# Shaping a minibinder against an FeS cluster biogenesis protein

The surface covered by this binder combined an exposed, greasy loop, a short helix with more hydrophobic side chains, and a rim of polar groups. It belonged to our target, an FeS cluster biogenesis domain-containing protein from Fictibacillus.

Target sequence: MNIKWSGKAREAVNEWLDKKDGVLKLKYDTEGCGCLVSGISALWLVPEPEENDVLAEGADPEIYYDKTTAVFFDENLLIDTNTSGSFVLKSESQILNSRMKLFSSAQ

Starting minibinder, 90 residues long: GEIEKEIYKLIFFLIRLYREFESKKYEDDGSKILKKMMEKFIDMLKKGARDFEKIDFDKLPKFPKGTPLYRIQQIFIRIAKKIIELKEQQ

Modelled complex:
Amino acid sequence: MNIKWSGKAREAVNEWLDKKDGVLKLKYDTEGCGCLVSGISALWLVPEPEENDVLAEGADPEIYYDKTTAVFFDENLLIDTNTSGSFVLKSESQILNSRMKLFSSAQ
Amino acid sequence: GEIEKEIYKLIFFLIRLYREFESKKYEDDGSKILKKMMEKFIDMLKKGARDFEKIDFDKLPKFPKGTPLYRIQQIFIRIAKKIIELKEQQ
């Protein structure tokens, strides 16, 4: 799976990551709403990759994803920003999340 | 082992996808074609069949991009192709 940052999104995420430790992980939540087709994507800063995590191609900064939920994403993804400064996850066919949140698991 | 565990998770997703799709009660001819192919693939998995060349994804309809049917079909194709790939590794 290939994931690109837009120039503005890369600047925003690098600013957010400054002096933080961990790796970025793209998650897809199918459990919160019980919906498979309408699951919620989000970016997480996690301490380390997990057992099923795979490094996405093309992303700098690097992004991991869980291979078992990769079927819910398209082959080529773009992370952009909207006018409010939130992230937008796009695929070739559609917008997957127009207000994608960025979380940190570190405290 | 790990391949079988991954296949099991994918089959679970496939069954959830089918149930979610069926619950929406689509009535158009394209959705009926998708339904039949999902059912055929699930039946092959239940019977332990491995002749996956009988599944021709190119016969699926071309739903408009950005529609729920388009997304359901793409998720099905990805799940099915990944299951086939993993079973060929066994």

The binder laid its first and fourth helices across the target's Leu36 and Val37 in the loop, and Val71 and Phe72 in the helix. All the structures and outcomes that follow were computed from predicted interfaces, and none was measured. Each trial was compared with the baseline, the best design up to that point.

## E2K + F13Y + S23K

Let's begin on the binder's first helix. Glu2 sat near the target's like-charged Glu51, Phe13 rested on the target's Leu36 and Phe72, and Ser23 had no lasting partner. The variant ranked about the same and was not kept. Tyr13 held the same contacts, suggesting room for a hydroxyl, while Lys2 only grazed Glu51.

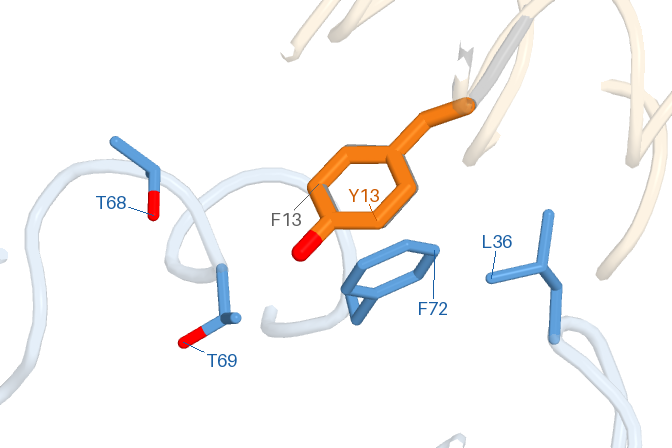
F13Y, with the old side chain in gray, the new one in orange, and target residues Leu36, Thr68, Thr69 and Phe72 in blue. In every panel, a dashed line is a polar contact in that particular model; only those that persist from model to model count as bonds in the text.

## E20Y + R71Y

The binder's Glu20 hydrogen-bonded to the target backbone at Leu36 and Val37, while its Arg71 bonded to the target's Tyr28 and the backbone of Val37 and Phe72. With tyrosine at both positions, predicted affinity decreased sharply. No reliable pose emerged. The rings probably could not reproduce those bonds, though neither substitution could be blamed alone.

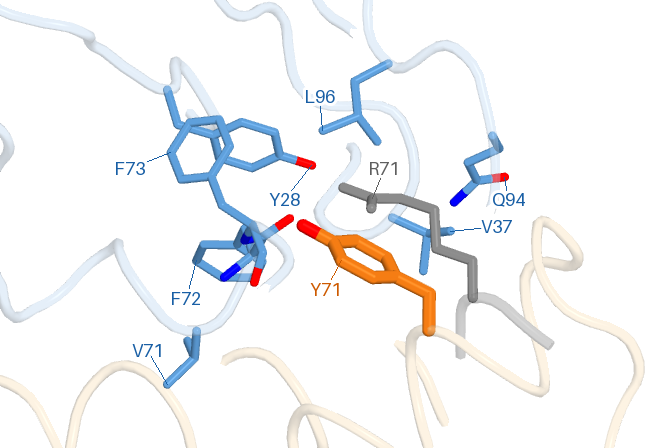
R71Y, overlaid on the earlier pose, among target residues including Tyr28, Val37 and Phe72.

## E20Q

Here the binder's Glu20, which held the backbone of the target loop, became a neutral amide of similar size. This was predicted to destabilize the complex greatly, and the binder could not be placed with confidence. The carboxylate itself seemed to matter, perhaps as a strong acceptor for backbone NH groups.

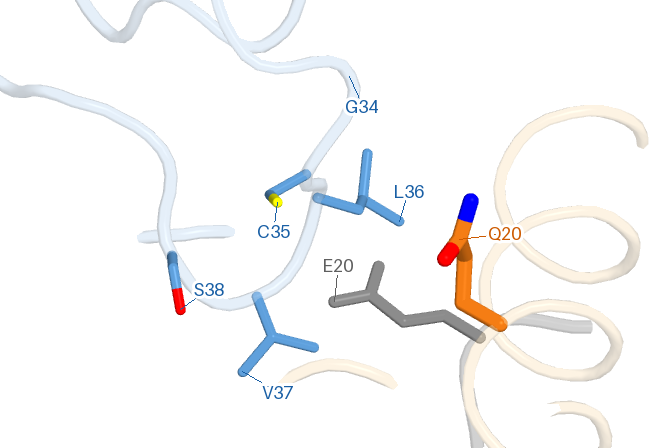
E20Q, overlaid on the earlier pose, beside target residues Gly34 through Ser38.

## I84R

Ile84, on the binder's fourth helix, made no persistent contact with the target. Arginine there ranked worse. It found no partner either, and the binder's Glu20 stopped packing against the target's Val37. The contacts offered no clear explanation.

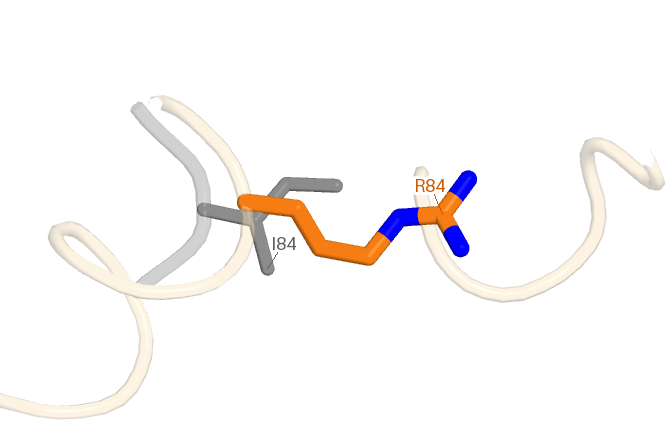
I84R, with no target residue near enough to be drawn.

## L10Y + L17N

The binder's Leu10 brushed the target's Thr68 and Val71, and its Leu17 leaned on the target's Leu36. Replacing both was expected to reduce affinity severely. There was no trustworthy pose to inspect. A polar asparagine may have suited the greasy loop poorly, but this trial did not separate the substitutions.

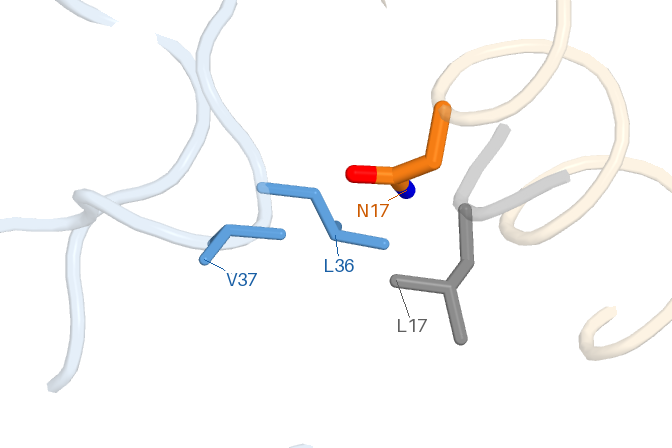
L17N, superimposed on the earlier pose, near the target's Leu36 and Val37.

## K9L + Q74R

On the binder, Lys9 lay against the target's Thr68, while Gln74 had no regular partner. This pair was predicted to stabilize the complex and entered the baseline. Leu9 kept the Thr68 contact, and the binder's Arg74 formed a salt bridge with the target's Asp74. That charge pairing was a plausible source of the gain, although leucine may have contributed.

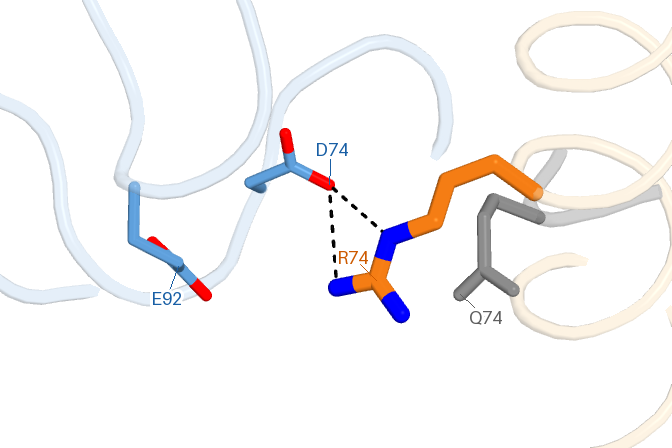
Q74R with the target's Asp74 and Glu92.

## R78N

The binder's Arg78 hydrogen-bonded to the target backbone at Ala70, Val71 and Phe73, and also lay against the target's Asp74. With asparagine, predicted affinity increased, and the substitution was carried forward.

Asn78 kept the bonds to Val71 and Phe73 and added one to Asp74, while the binder's Lys82 settled against Val71. With the binder's Arg74 already pairing with that aspartate, a compact, neutral amide may have fitted better than another long, positive side chain.

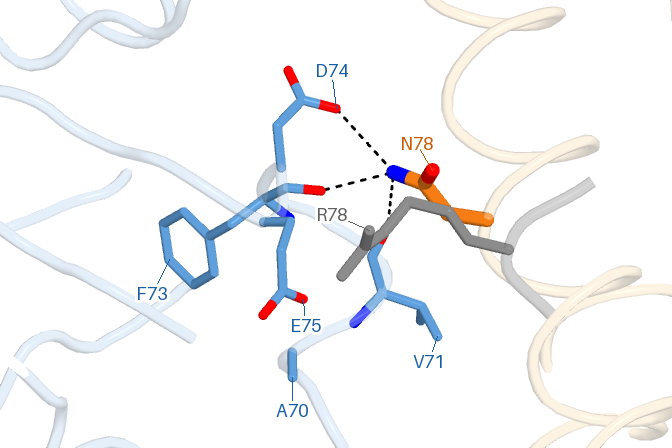
R78N among target residues including Val71, Phe73 and Asp74.

## L9T + R71A

The binder's Leu9 touched the target's Thr68, and its Arg71 engaged the target's Tyr28, Val37 and Phe72 backbone. Shortening both ranked far worse. Thr9 lost its contact, and Ala71 scarcely reached Val37. Losing arginine's reach and hydrogen bonds was a likely cost, possibly compounded by the change at position 9.

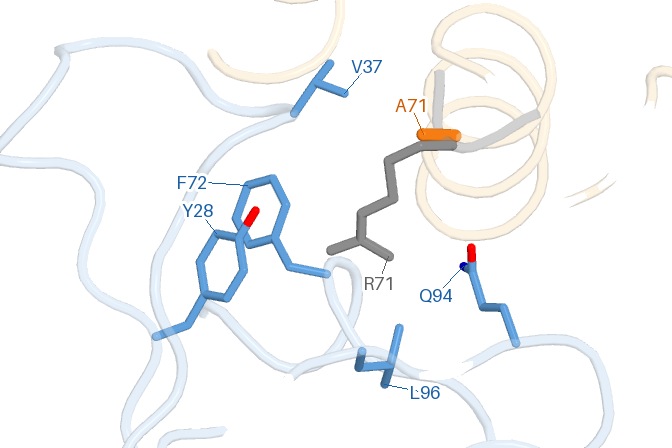
R71A with the target's Tyr28, Val37, Phe72, Gln94 and Leu96.

## K65R + I75V

Lys65, in a binder loop, rested on the target's Ser93, and the binder's Ile75 met the target's Phe72. Predicted affinity was essentially unchanged, so the baseline stood. Arg65 added a bond to the target's Glu92 backbone, and Val75 contacted the target's Val37 as well as Phe72. Notice that extra contacts did not guarantee a better rank.

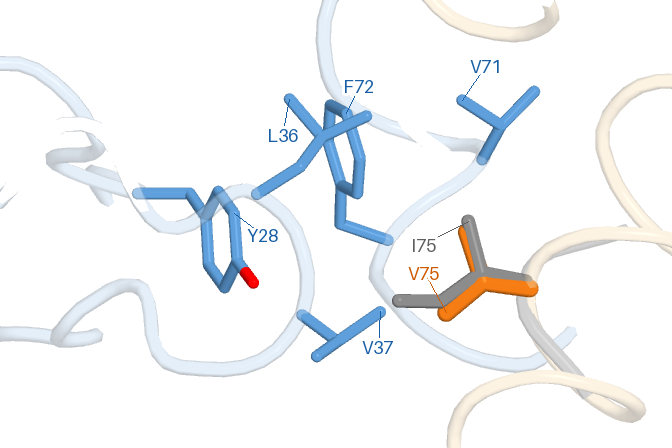
I75V among target residues including Val37 and Phe72.

## L17Y

In this baseline, the binder's Leu17 only skimmed the target's Leu36 and Val37. Tyrosine was predicted to destabilize the complex substantially. The ring did pack against both residues, but the binder's Arg71 lost its hold on the target's Tyr28, Val37 and Phe72. Added bulk here apparently disturbed the fit elsewhere.

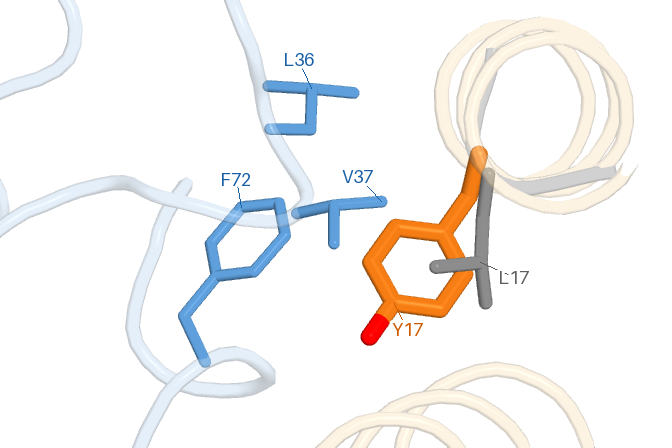
L17Y beside the target's Leu36, Val37 and Phe72.

## L9M + L17E

Both substitutions replaced binder leucines: Leu9, against the target's Thr68, and Leu17, at the edge of the target's Leu36 and Val37. Predicted affinity decreased steeply, and the pose became uncertain. A charge beside that hydrophobic loop was probably unfavorable, although methionine's share remained unknown.

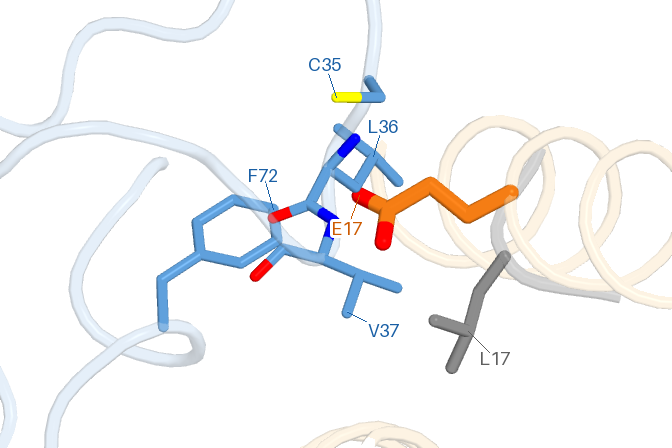
L17E, overlaid on the earlier pose, with the target's Cys35, Leu36, Val37 and Phe72.

## E2K + L10Y + L17A

The binder's Glu2 was still near the target's Glu51, its Leu10 touched the target's Val71, and its Leu17 grazed the target loop. Together, these substitutions were expected to enhance affinity, and all joined the baseline.

Tyr10 stayed on Val71 and hydrogen-bonded to the target's Lys67 backbone. Lys2 had no stable contact, and Ala17 remained at the loop's edge. Meanwhile, the binder's Arg71 exchanged the target's Tyr28 and Val37 for a backbone bond at Leu96. The tyrosine's bond, relief of charge repulsion and reduced bulk could each have helped. Looking back, asparagine became the likelier culprit in L10Y + L17N.

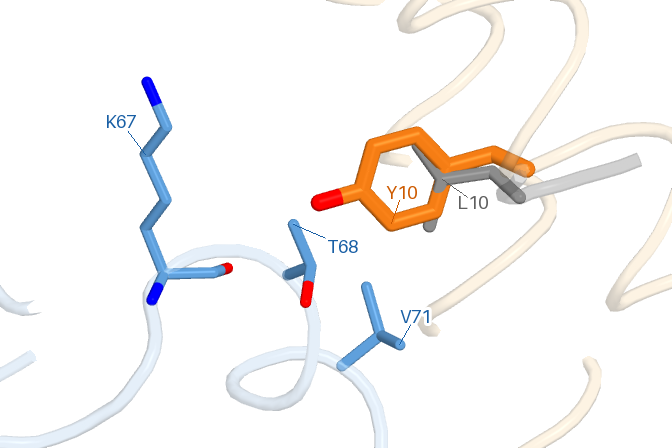
L10Y with the target's Lys67, Thr68 and Val71.

## R16K + E20S

The binder's Arg16 lay on the target's Leu36, while its Glu20 touched the target's Cys35 and bonded to the Leu36 backbone. The variant ranked much worse. Lys16 preserved its packing, but Ser20 hardly reached the loop and lacked the backbone bond. As with E20Q, the missing carboxylate was the likely problem.

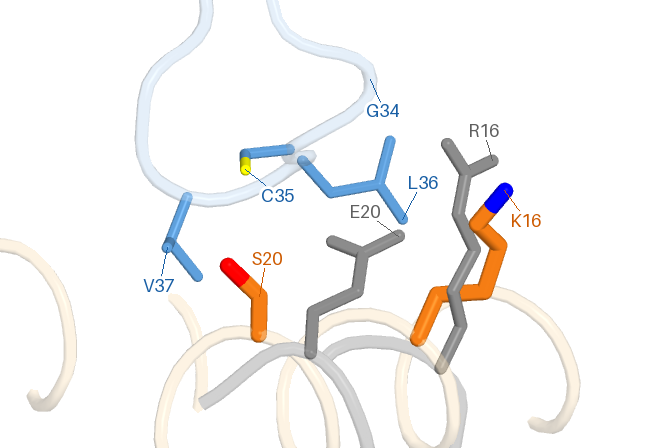
R16K + E20S beside target residues Gly34 through Val37.

## I75F

The binder's Ile75 nestled against the target's Val37 and Phe72. Phenylalanine was expected to reduce affinity greatly. Its ring also reached the target's Tyr28 and Leu36, but the binder's Tyr70 came off the target's Gln94. Since valine had been tolerated, the ring was probably too large for this spot.

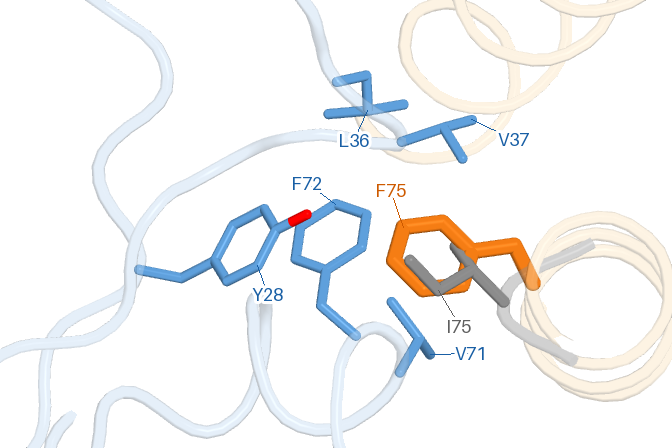
I75F among the target's Tyr28, Leu36, Val37, Val71 and Phe72.

## I72Q + F76L

On the binder's fourth helix, Ile72 touched the target's Val37, while Phe76 had no consistent contact. The pair ranked better and became part of the baseline.

Gln72 kept the packing and added a hydrogen bond to the target's Ser38. Leu76 reached Val37, and the binder's Phe21 closed onto the target's Cys35 and Val37. Together, the substitutions may have let the loop sit more snugly between the helices.

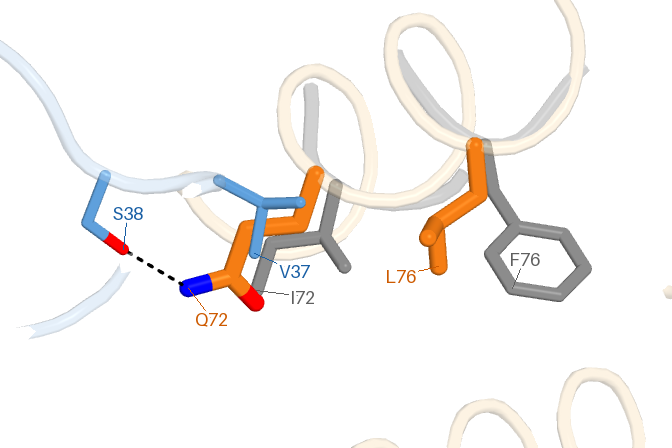
I72Q + F76L with the target's Val37 and Ser38.

## Y70W + L76R

The binder's Tyr70 covered the target's Ser93 and Gln94, and its Leu76 met the target's Val37. These substitutions were predicted to destabilize the complex strongly. Both new residues kept those partners, but the binder's Phe21 left the target loop, and its Arg71 lost a backbone bond to the target's Gly39. Charge beside Val37, or the larger ring, may have unsettled the packing.

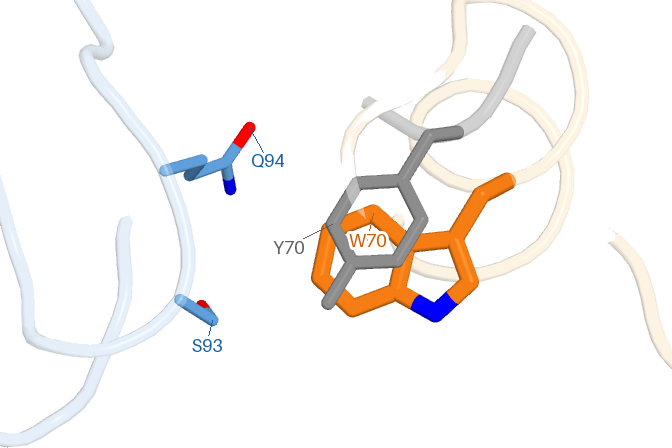
Y70W beside the target's Ser93 and Gln94.

## Y70R + Q72V

Here the binder's Tyr70, on the target's Ser93 and Gln94, changed along with its Gln72, which engaged the target's Val37 and Ser38. Predicted affinity decreased by a wide margin. Arg70 only brushed Gln94, and Val72 touched Val37 without bonding to Ser38. The binder's Phe21 again left the loop, and the bond to the target's Gly39 disappeared. Losing the ring and the amide could both have mattered.

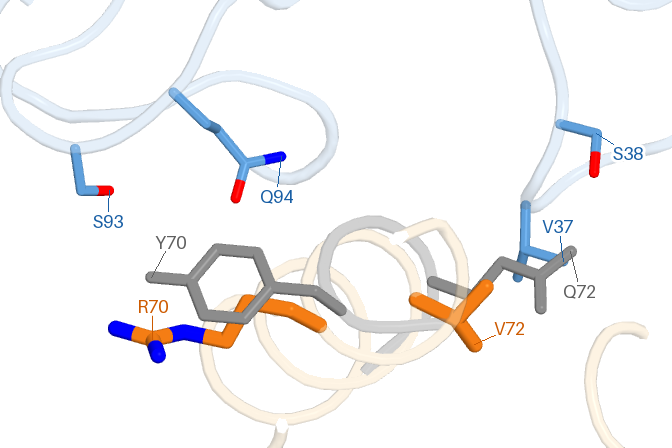
Y70R + Q72V with the target's Val37, Ser38, Ser93 and Gln94.

## What this target wanted

The best design was the baseline reached with I72Q + F76L. It carried E2K + K9L + L10Y + L17A + I72Q + Q74R + F76L + R78N, ranked far better than the start, and had a confidently predicted interface.

Final sequence: GKIEKEIYLYIFFLIRAYREFESKKYEDDGSKILKKMMEKFIDMLKKGARDFEKIDFDKLPKFPKGTPLYRQQRILINIAKKIIELKEQQ

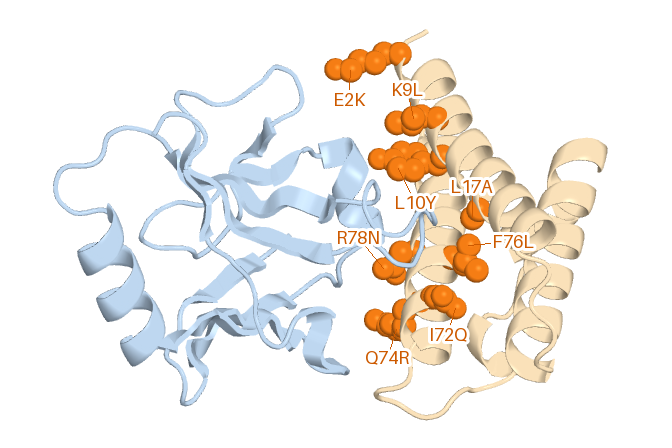
The final complex, with the target in pale blue, the binder in pale orange, and side chains that differ from the start as orange spheres.

So what did the predictions favor? At the target loop, they favored glutamate at binder position 20 to hold the backbone, with Phe13, Phe21 and aliphatic side chains at 75 and 76 around the target's Leu36, Val37 and Phe72. The binder's Gln72 offered both packing and a hydrogen bond.

Around the target's Val71 and Asp74, they favored a short amide at binder position 78, along with Tyr10 and Arg74, though those last two were never tested alone. On the polar rim, the best design retained its own Tyr70 and Arg71.

The predictions argued against replacing the binder's Glu20, putting aromatic rings at 17 or 75, or placing arginine at 84. Less directly, they discouraged polar residues at 17, charge at 76 and the loss of Arg71. Above all, they favored side chains that fitted around the loop without crowding it.